# Design review of a nanobody against a Fagaceae cystatin domain-containing protein

The target was a cystatin domain-containing protein from Fagaceae.

Target sequence: MKAQKYCYYLFLLTLLILPIYATDFGGKPGVRGKHGWKPIKNIKDPYVKGIADFALFESNKRLHFNLLFEGVLRGQTRSSNGTYFRLVVAAKNGAHIRNYRTVVFEQPWADLRKLVYLIAFKKH

Starting nanobody (VHH), numbered sequentially along the chain: EVQLVESGGGLVQPGRSLTLSCAASGFTLSGKTNGWYRQAPGKQRELVAAIFEEDPFWADSVKGRFTISRDNAKNSIYLQMNSLRPEDTALYYCAAFDYTIDKYYWGQGTQVTVSS

Co-folded model of the target and the binder:
């Protein structure tokens, strides 16, 4: 009932993001980037921001961080029984903005979105 | 029963190396994020190195010095620590994170002390 209804809503959200990571795979059909990761073309897509917001929220809650979102710098997706989002996220940590690498996994059909990791990452 | 057991800690001089080992029993490390955390007195526990699938990653403070590896046949992970510094002194914990159920598994910790 309610859980089945939410699964349908999550399917609709997944369909909205398919064009983002399913477009241009950098040449020949079926060719993947390194380890099957595909770059996100529209890094400003609200869905991508939602993934980053989730990663920061979960990190703050579970690891006692106080990170505040500043932007998504770049990211990739990979399909493997769901979707992995690998992002570089700028977030404020106290007085300073730092970059974080994060992976979020989701299976919209199972109403599942999970933080795999988030780690500080020095930009060069 | 579910367990993570660390070994290989000790007292070493700066610039030397240690290998930490962690064996899991009662569950498999594959399909989870596996890693090493450390906690120095008066500090928060911090991620040192982890492995997700075949991809390792590290905290900046240990990049180029520490290497994580996993042996699925032995259900074990390892931390090779090279060029040790006094700042690496901490209690080192093995951890596995089952992100599908948001559950951490922790070892008891093994002490690493780096001093002259």
């Amino acid at each position: 009932m309610k859980a089945q209804k939410y699964c349908y809503y999550l399917f609709l959200l997944t369909l909205l993001i398919l064009p983002i990571y399913a477009t241009d795979f950098g040449g020949k059909p079926g060719v993947r980037g390194k380890h099957g990761w595909k770059p996100i073309k529209n890094i400003k897509d609200p869905y991508v921001k939602g993934i980053a917001d989730f990663a920061l929220f979960e990190s703050n809650k579970r690891l006692h961080f106080n990170l505040l979102f500043e932007g998504v710098l770049r990211g990739q997706t990979r399909s493997s029984n769901g979707t992995y989002f690998r992002l570089v996220v700028a977030a404020k940590n106290g007085a300073h903005i730092r970059n974080y690498r994060t992976v979020v996994f989701e299976q919209p059909w199972a109403d599942l979105r999970k933080l795999v990791y988030l780690i500080a990452f020095k930009k060069h | 029963e579910v367990q993570l057991v660390e070994s290989g800690g000790g007292l070493v001089q700066p610039g030397r190396s240690l290998t930490l080992s962690c064996a899991a029993s009662g569950f498999t490390l594959s399909g989870k994020t596996n890693g090493w955390y450390r906690q120095a007195p008066g500090k928060q526990r911090e991620l040192v190195a982890a492995i997700f699938e075949e991809d390792p990653f590290w905290a900046d403070s240990v990049k180029g010095r520490f290497t994580i590896s996993r042996d699925n046949a032995k259900n074990s992970i390892y931390l090779q620590m090279n060029s040790l510094r006094p700042e690496d002194t901490a209690l080192y914990y093995c951890a596995a994170f089952d992100y599908t159920i948001d559950k951490y598994y922790w070892g008891q910790g093994t002490q690493v002390t780096v001093s002259s």

Every structure and every change in binding was computed, not measured.

1. F52→G removed an aromatic side chain from the binder's CDR2. The starting design, the first parent, could not be placed reliably on the target, so what F52 touched was unknown. With this swap, predicted binding suffered, and the parent was kept. The mutant had no dependable pose either, leaving no contacts to explain the loss, though glycine may have loosened the loop.

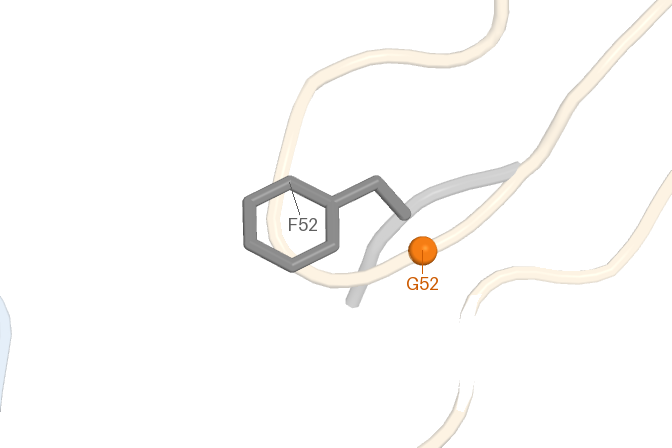
F52→G is shown with the old binder laid onto the new pose, the old side chain gray and the new residue orange; target residues, blue in close-ups, were too distant to draw. Dashes in these pictures mark polar contacts in a single prediction; the text follows the consensus of the predictions, so the two can differ.

2. Y99→L replaced a CDR3 tyrosine whose partners were likewise unknown. For this mutant, the predicted strength of binding shrank, and the swap was dropped. The binder's placement remained uncertain, so a preference for a ring over a branched side chain could only be suspected.

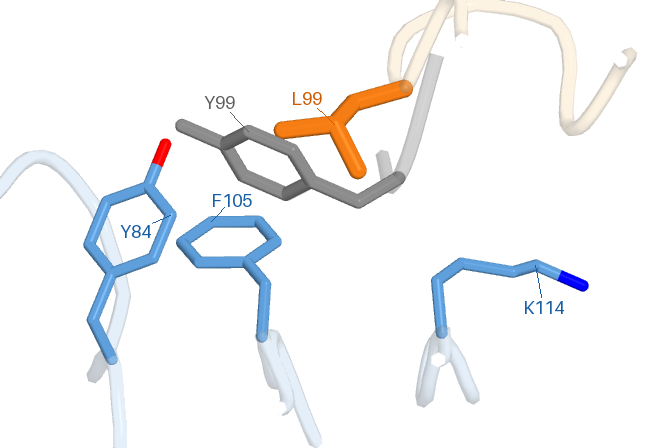
Y99→L is shown with target Y84, F105 and K114, the old binder laid onto the new pose.

3. T33→H put a larger polar side chain into CDR1, where the threonine had no assignable contacts. When this swap was made, modelled binding went down, and the parent stayed. Again no trustworthy pose emerged to show why.

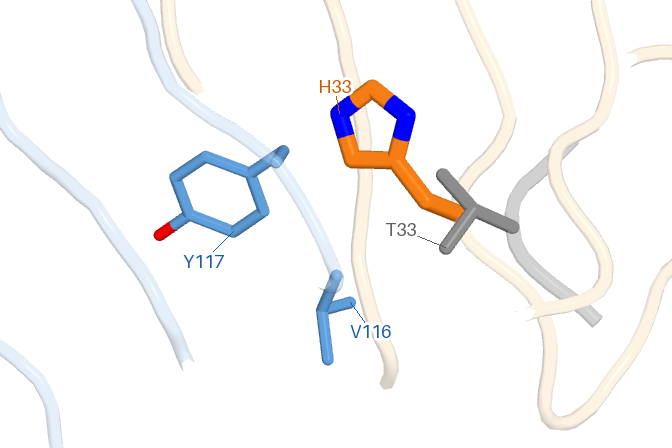
T33→H is shown with target V116 and Y117.

4. T100→L exchanged a small polar CDR3 residue, also without known partners, for a hydrophobic one. Here predicted binding improved, and the mutant became the parent. The binder now had a credible pose, with L100 resting against target F105. Leucine probably covered that nonpolar ring better than the shorter, hydroxyl-bearing threonine could.

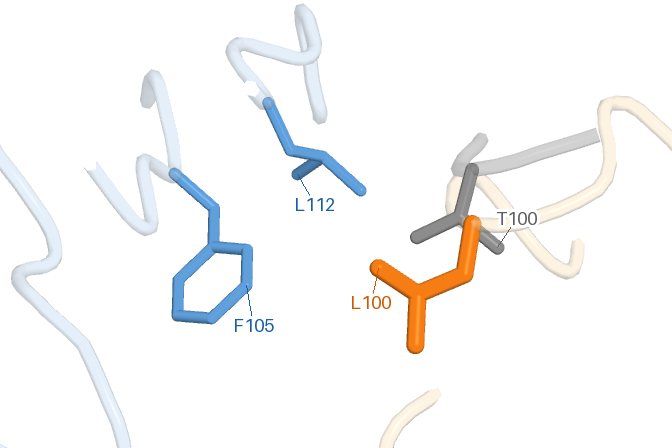
T100→L is shown with target F105 and L112, the old binder laid onto the new pose.

5. T33→V altered the CDR1 threonine, which in the new parent only grazed target V116. For this mutant, the computed strength of binding grew greatly, and the swap was carried forward. V33 packed against target V116, and binder D60 gained a salt bridge to target K122. Valine has nearly threonine's shape, with a methyl in place of the hydroxyl, so the site probably favored a small nonpolar group. That would also fit the loss with bulkier, polar histidine.

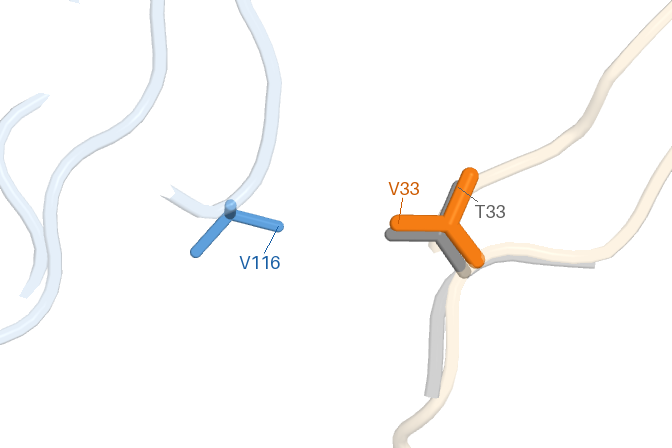
T33→V is shown with target V116.

6. F52→W + P56→T changed CDR2 in two places. F52 had lain against target Y84, V116 and Y117, while P56 had only brushed target Y21. With the pair, predicted binding improved, and both swaps entered the parent. W52 kept the phenylalanine's partners and also reached target W37 and V103, while T56 lightly touched target A22 and T23. Binder E54 gained a hydrogen bond to target W37 and salt bridges to target R78 and R86. The larger ring may have filled the site better, or removing proline may have let the loop settle; this mutant could not separate the two.

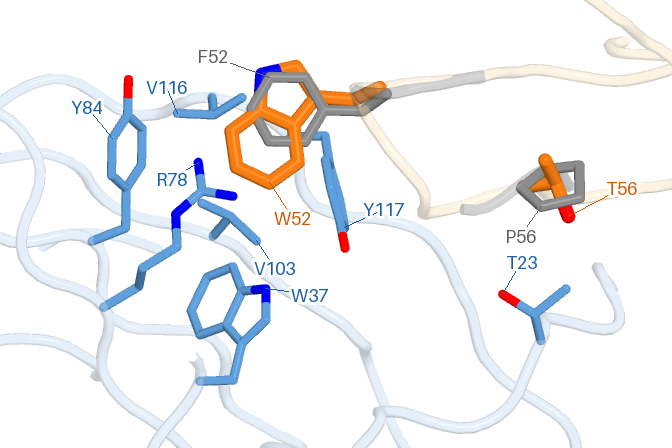
F52→W + P56→T is shown with target T23, W37, R78, Y84, V103, V116 and Y117.

7. F57→I replaced a CDR2 ring that had contacted target A22, R101, Y117 and I119. When it was made, expected binding stayed about level, and the parent was retained. I57 kept target Y117 and I119 and met F25 instead of A22 and R101, while binder W52 lost its packing against target Y117. A branched hydrophobic side chain apparently covered this patch adequately.

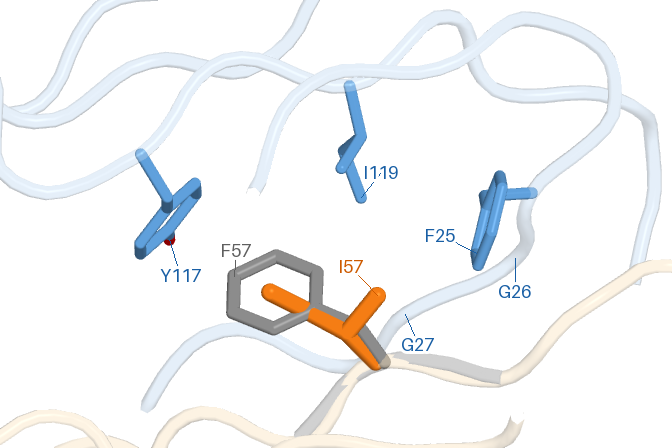
F57→I is shown with target F25, Y117 and I119, the old binder laid onto the new pose.

8. D55→E lengthened a CDR2 acid that had formed a salt bridge with target R86 and had both hydrogen-bonded to and packed against target Y117. Predicted binding was essentially unaffected, and D55 stayed. E55 preserved those interactions and added a salt bridge to target R101, but binder E54 lost its links to target W37 and R78. The gain and losses may have offset each other, or retaining the carboxylate may simply have been enough.

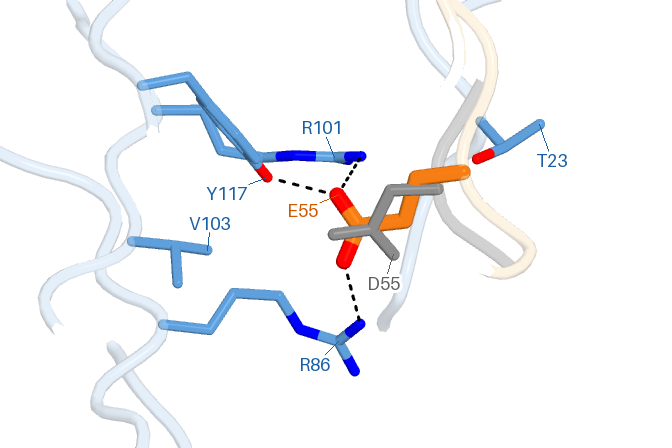
D55→E is shown with target R86, R101 and Y117.

9. W52→F + D55→P changed the tryptophan lying against target W37, Y84, V103, V116 and Y117, and the aspartate engaging target R86 and Y117. For this mutant, the predicted strength of binding shrank sharply, and it was set aside. The pose shifted: F52 kept target Y84, V116 and Y117, while P55 merely grazed target F25. Binder E54 lost its bonds to target W37 and R78, and binder T56 took over from F57 against target Y117. Proline removed the charge and constrained the backbone, a plausible cause, although this mutant alone could not assign blame.

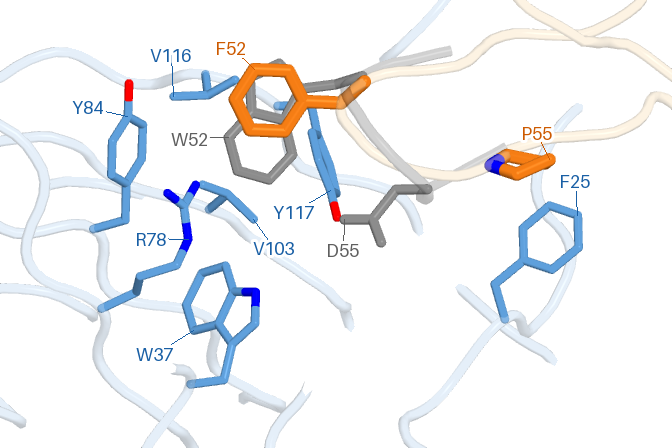
W52→F + D55→P is shown with target F25, W37, R78, Y84, V116 and Y117.

10. E53→Q + Y99→M spanned CDR2 and CDR3. E53 had made a salt bridge with target R78, and Y99 had hydrogen-bonded to target Y84 while packing against target F105 and V116. When both swaps were made, modelled binding went down steeply, and neither was kept. Q53 held target R78 through a hydrogen bond, M99 retained only target V116, and binder D55 no longer packed against target Y117. The lost charge, the lost ring or both could have been responsible.

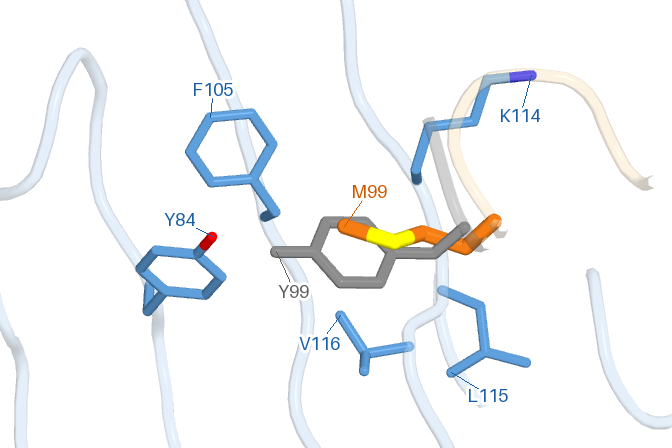
Y99→M is shown with target Y84, F105 and V116.

11. W52→F, on its own, reduced the ring that had spanned target W37, Y84, V103, V116 and Y117. Predicted binding was little affected, and the parent kept W52. F52 packed against only target V116 and Y117. Binder V33 gained contact with target I20, and binder Y37 hydrogen-bonded to the backbone of target P19, while binder E54 lost its bridge to target R78 and binder D55 its packing against target Y117. Since either ring seemed to serve, D55→P probably drove the loss in mutant 9, and P56→T may have mattered more in mutant 6 than its faint contacts suggested.

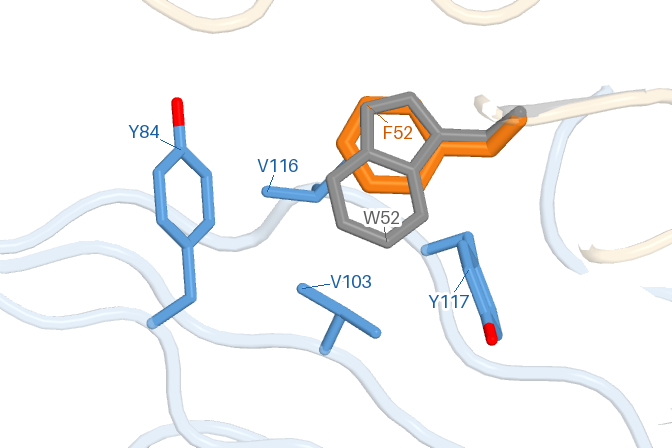
W52→F is shown with target Y84, V103, V116 and Y117, the old binder laid onto the new pose.

12. E54→W + F57→Y enlarged two CDR2 residues. E54 had touched target H35, hydrogen-bonded to target W37 and paired with target R78 and R86; F57 had lain against target A22, R101, Y117 and I119. For this mutant, the computed strength of binding persisted, and the parent stood. In a shifted pose, W54 packed against target H35 and made a backbone-to-backbone hydrogen bond with target G30. Y57 contacted target G27, R101, Y117 and I119, hydrogen-bonding to Y117. Binder Y37 reached target L16, while binder D55 stopped packing against target Y117. Either the new contacts compensated, or the salt bridges of E54 had contributed little.

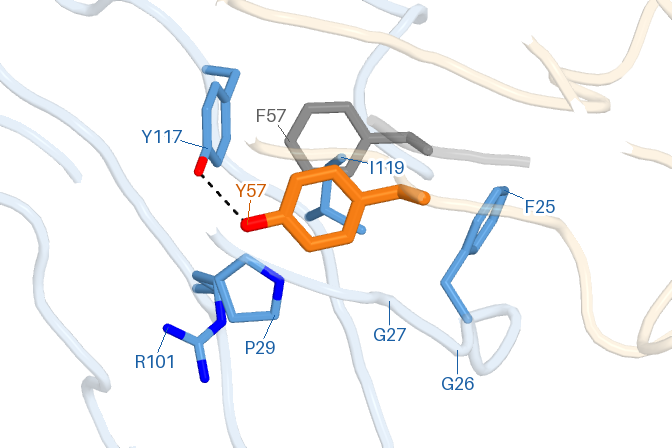
F57→Y is shown with target G27, R101, Y117 and I119.

13. T56→N + W58→L altered the end of CDR2. T56 had skimmed target A22 and T23, whereas W58 had packed against target Y21 and T23, its backbone hydrogen-bonded to that of Y21. When these swaps were made, predicted binding went down, and both were dropped. The pose moved, and neither new residue held a consistent target contact. Loss of the broad indole seemed the likelier cause, since it may have steadied the backbone pairing, but neither swap was tested alone.

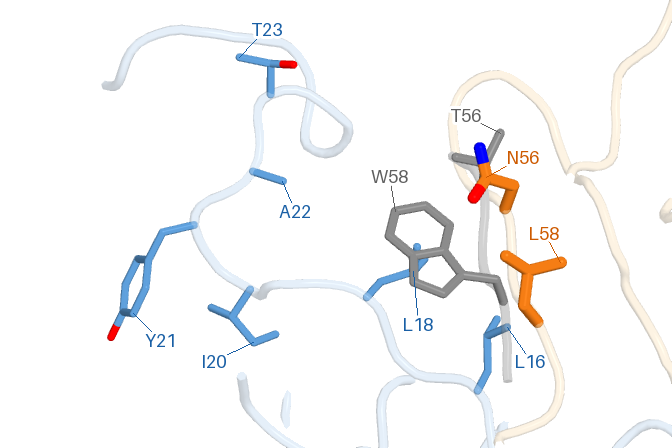
T56→N + W58→L is shown with target I20, Y21, A22 and T23.

14. Y99→F removed the hydroxyl from the CDR3 tyrosine that had hydrogen-bonded to target Y84 and rested against target F105 and V116. Expected binding was largely unaffected, and Y99 stayed. F99 packed against target Y84, F105 and V116, and binder V33 reached target I20. Binder E53 lost its bridge to target R78, and binder D55 its packing against target Y117. The ring therefore seemed more important than the hydroxyl, consistent with the losses in the mutants carrying leucine or methionine here.

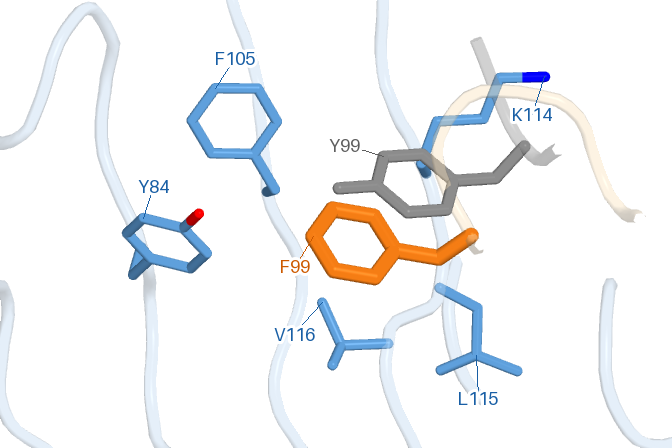
Y99→F is shown with target Y84, F105 and V116.

15. F57→Y, alone, added a hydroxyl to the ring lying against target A22, R101, Y117 and I119. For this mutant, the predicted strength of binding held about steady, and the swap was not adopted. Y57 traded target A22 for G27 and F121, kept the other partners and hydrogen-bonded to target Y117. The extra contacts brought no clear benefit, perhaps because the new bond only repaid the cost of taking the hydroxyl out of water.

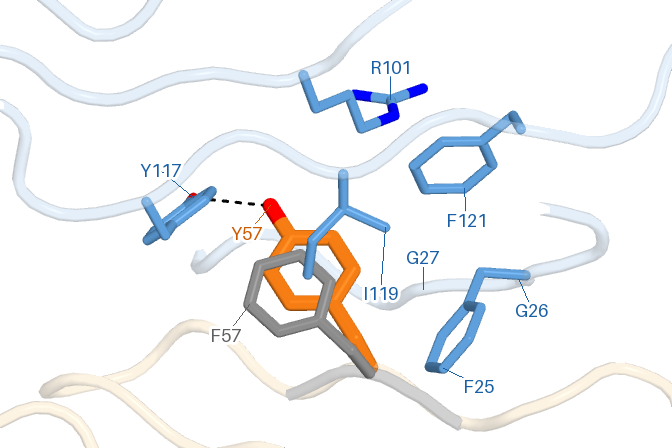
F57→Y is shown with target G27, R101, Y117, I119 and F121, the old binder laid onto the new pose.

16. E54→S shortened and neutralized the CDR2 acid that had engaged target H35, W37, R78 and R86. When it was made, modelled binding stayed roughly where it had been, and the parent was kept. S54 made only glancing contact with target K28, P29, G30 and V31. Together with mutant 12, this suggested that the glutamate's bonds added little net stability, as is common for salt bridges that compete with water.

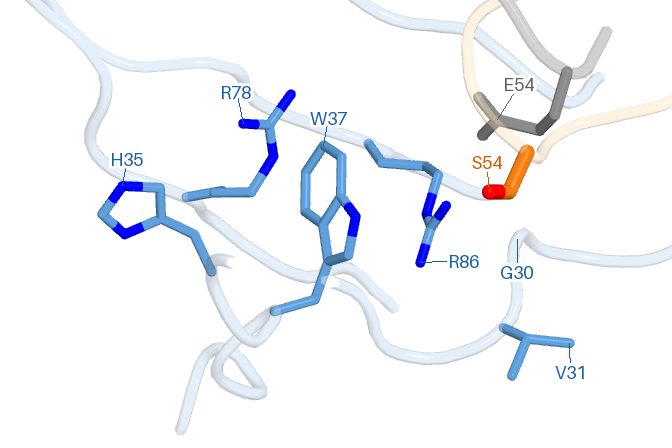
E54→S is shown with target G30, V31, H35, W37, R78 and R86.

The best design overall was mutant 6, which carried T33→V + F52→W + P56→T + T100→L and was predicted to bind far better than the start, with a confidently modelled interface.

Final sequence: EVQLVESGGGLVQPGRSLTLSCAASGFTLSGKVNGWYRQAPGKQRELVAAIWEEDTFWADSVKGRFTISRDNAKNSIYLQMNSLRPEDTALYYCAAFDYLIDKYYWGQGTQVTVSS

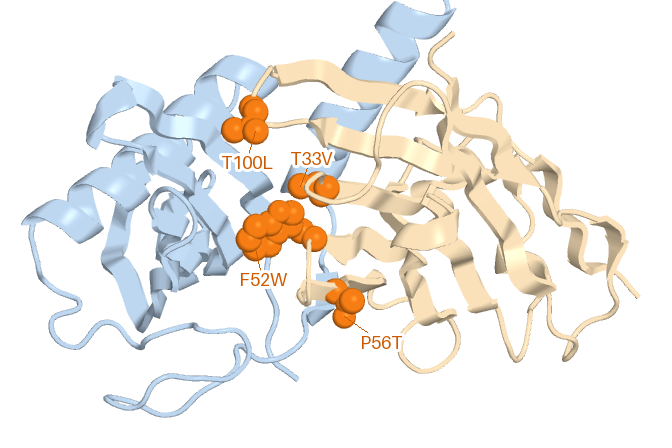
The whole final complex is shown with the target pale blue, the binder pale orange and the side chains that differ from the start as orange spheres.

The predictions favored a binder that covered the target's hydrophobic strand surface around Y84, F105, V116 and Y117. That meant a small nonpolar valine at binder position 33, leucine at 100, and aromatic rings at 52 (W or F) and 99 (Y or F). Beside this core, they favored an acid at 55 (D or E) facing target R86 and Y117. Paired swaps also supported, less directly, T56 and the W58 lying along target Y21. E53 was the cautious choice opposite target R78, though mutant 14 lost that bridge without clear cost.

Binder position 57 accepted F, I or Y, and 54 accepted E, S or, alongside Y57, W. Other contacts went untested: binder Y37, A95, Y104 and W106 gathered around F11 on a target helix, binder L47 met target I20, binder D60 and K63 met target Y21, and binder D102 formed salt bridges with target R62 and K114.

The predictions disfavored histidine or threonine at binder position 33, glycine at 52, leucine at 99 and threonine at 100, and very probably proline at 55. They also argued against the pairs E53→Q + Y99→M and T56→N + W58→L.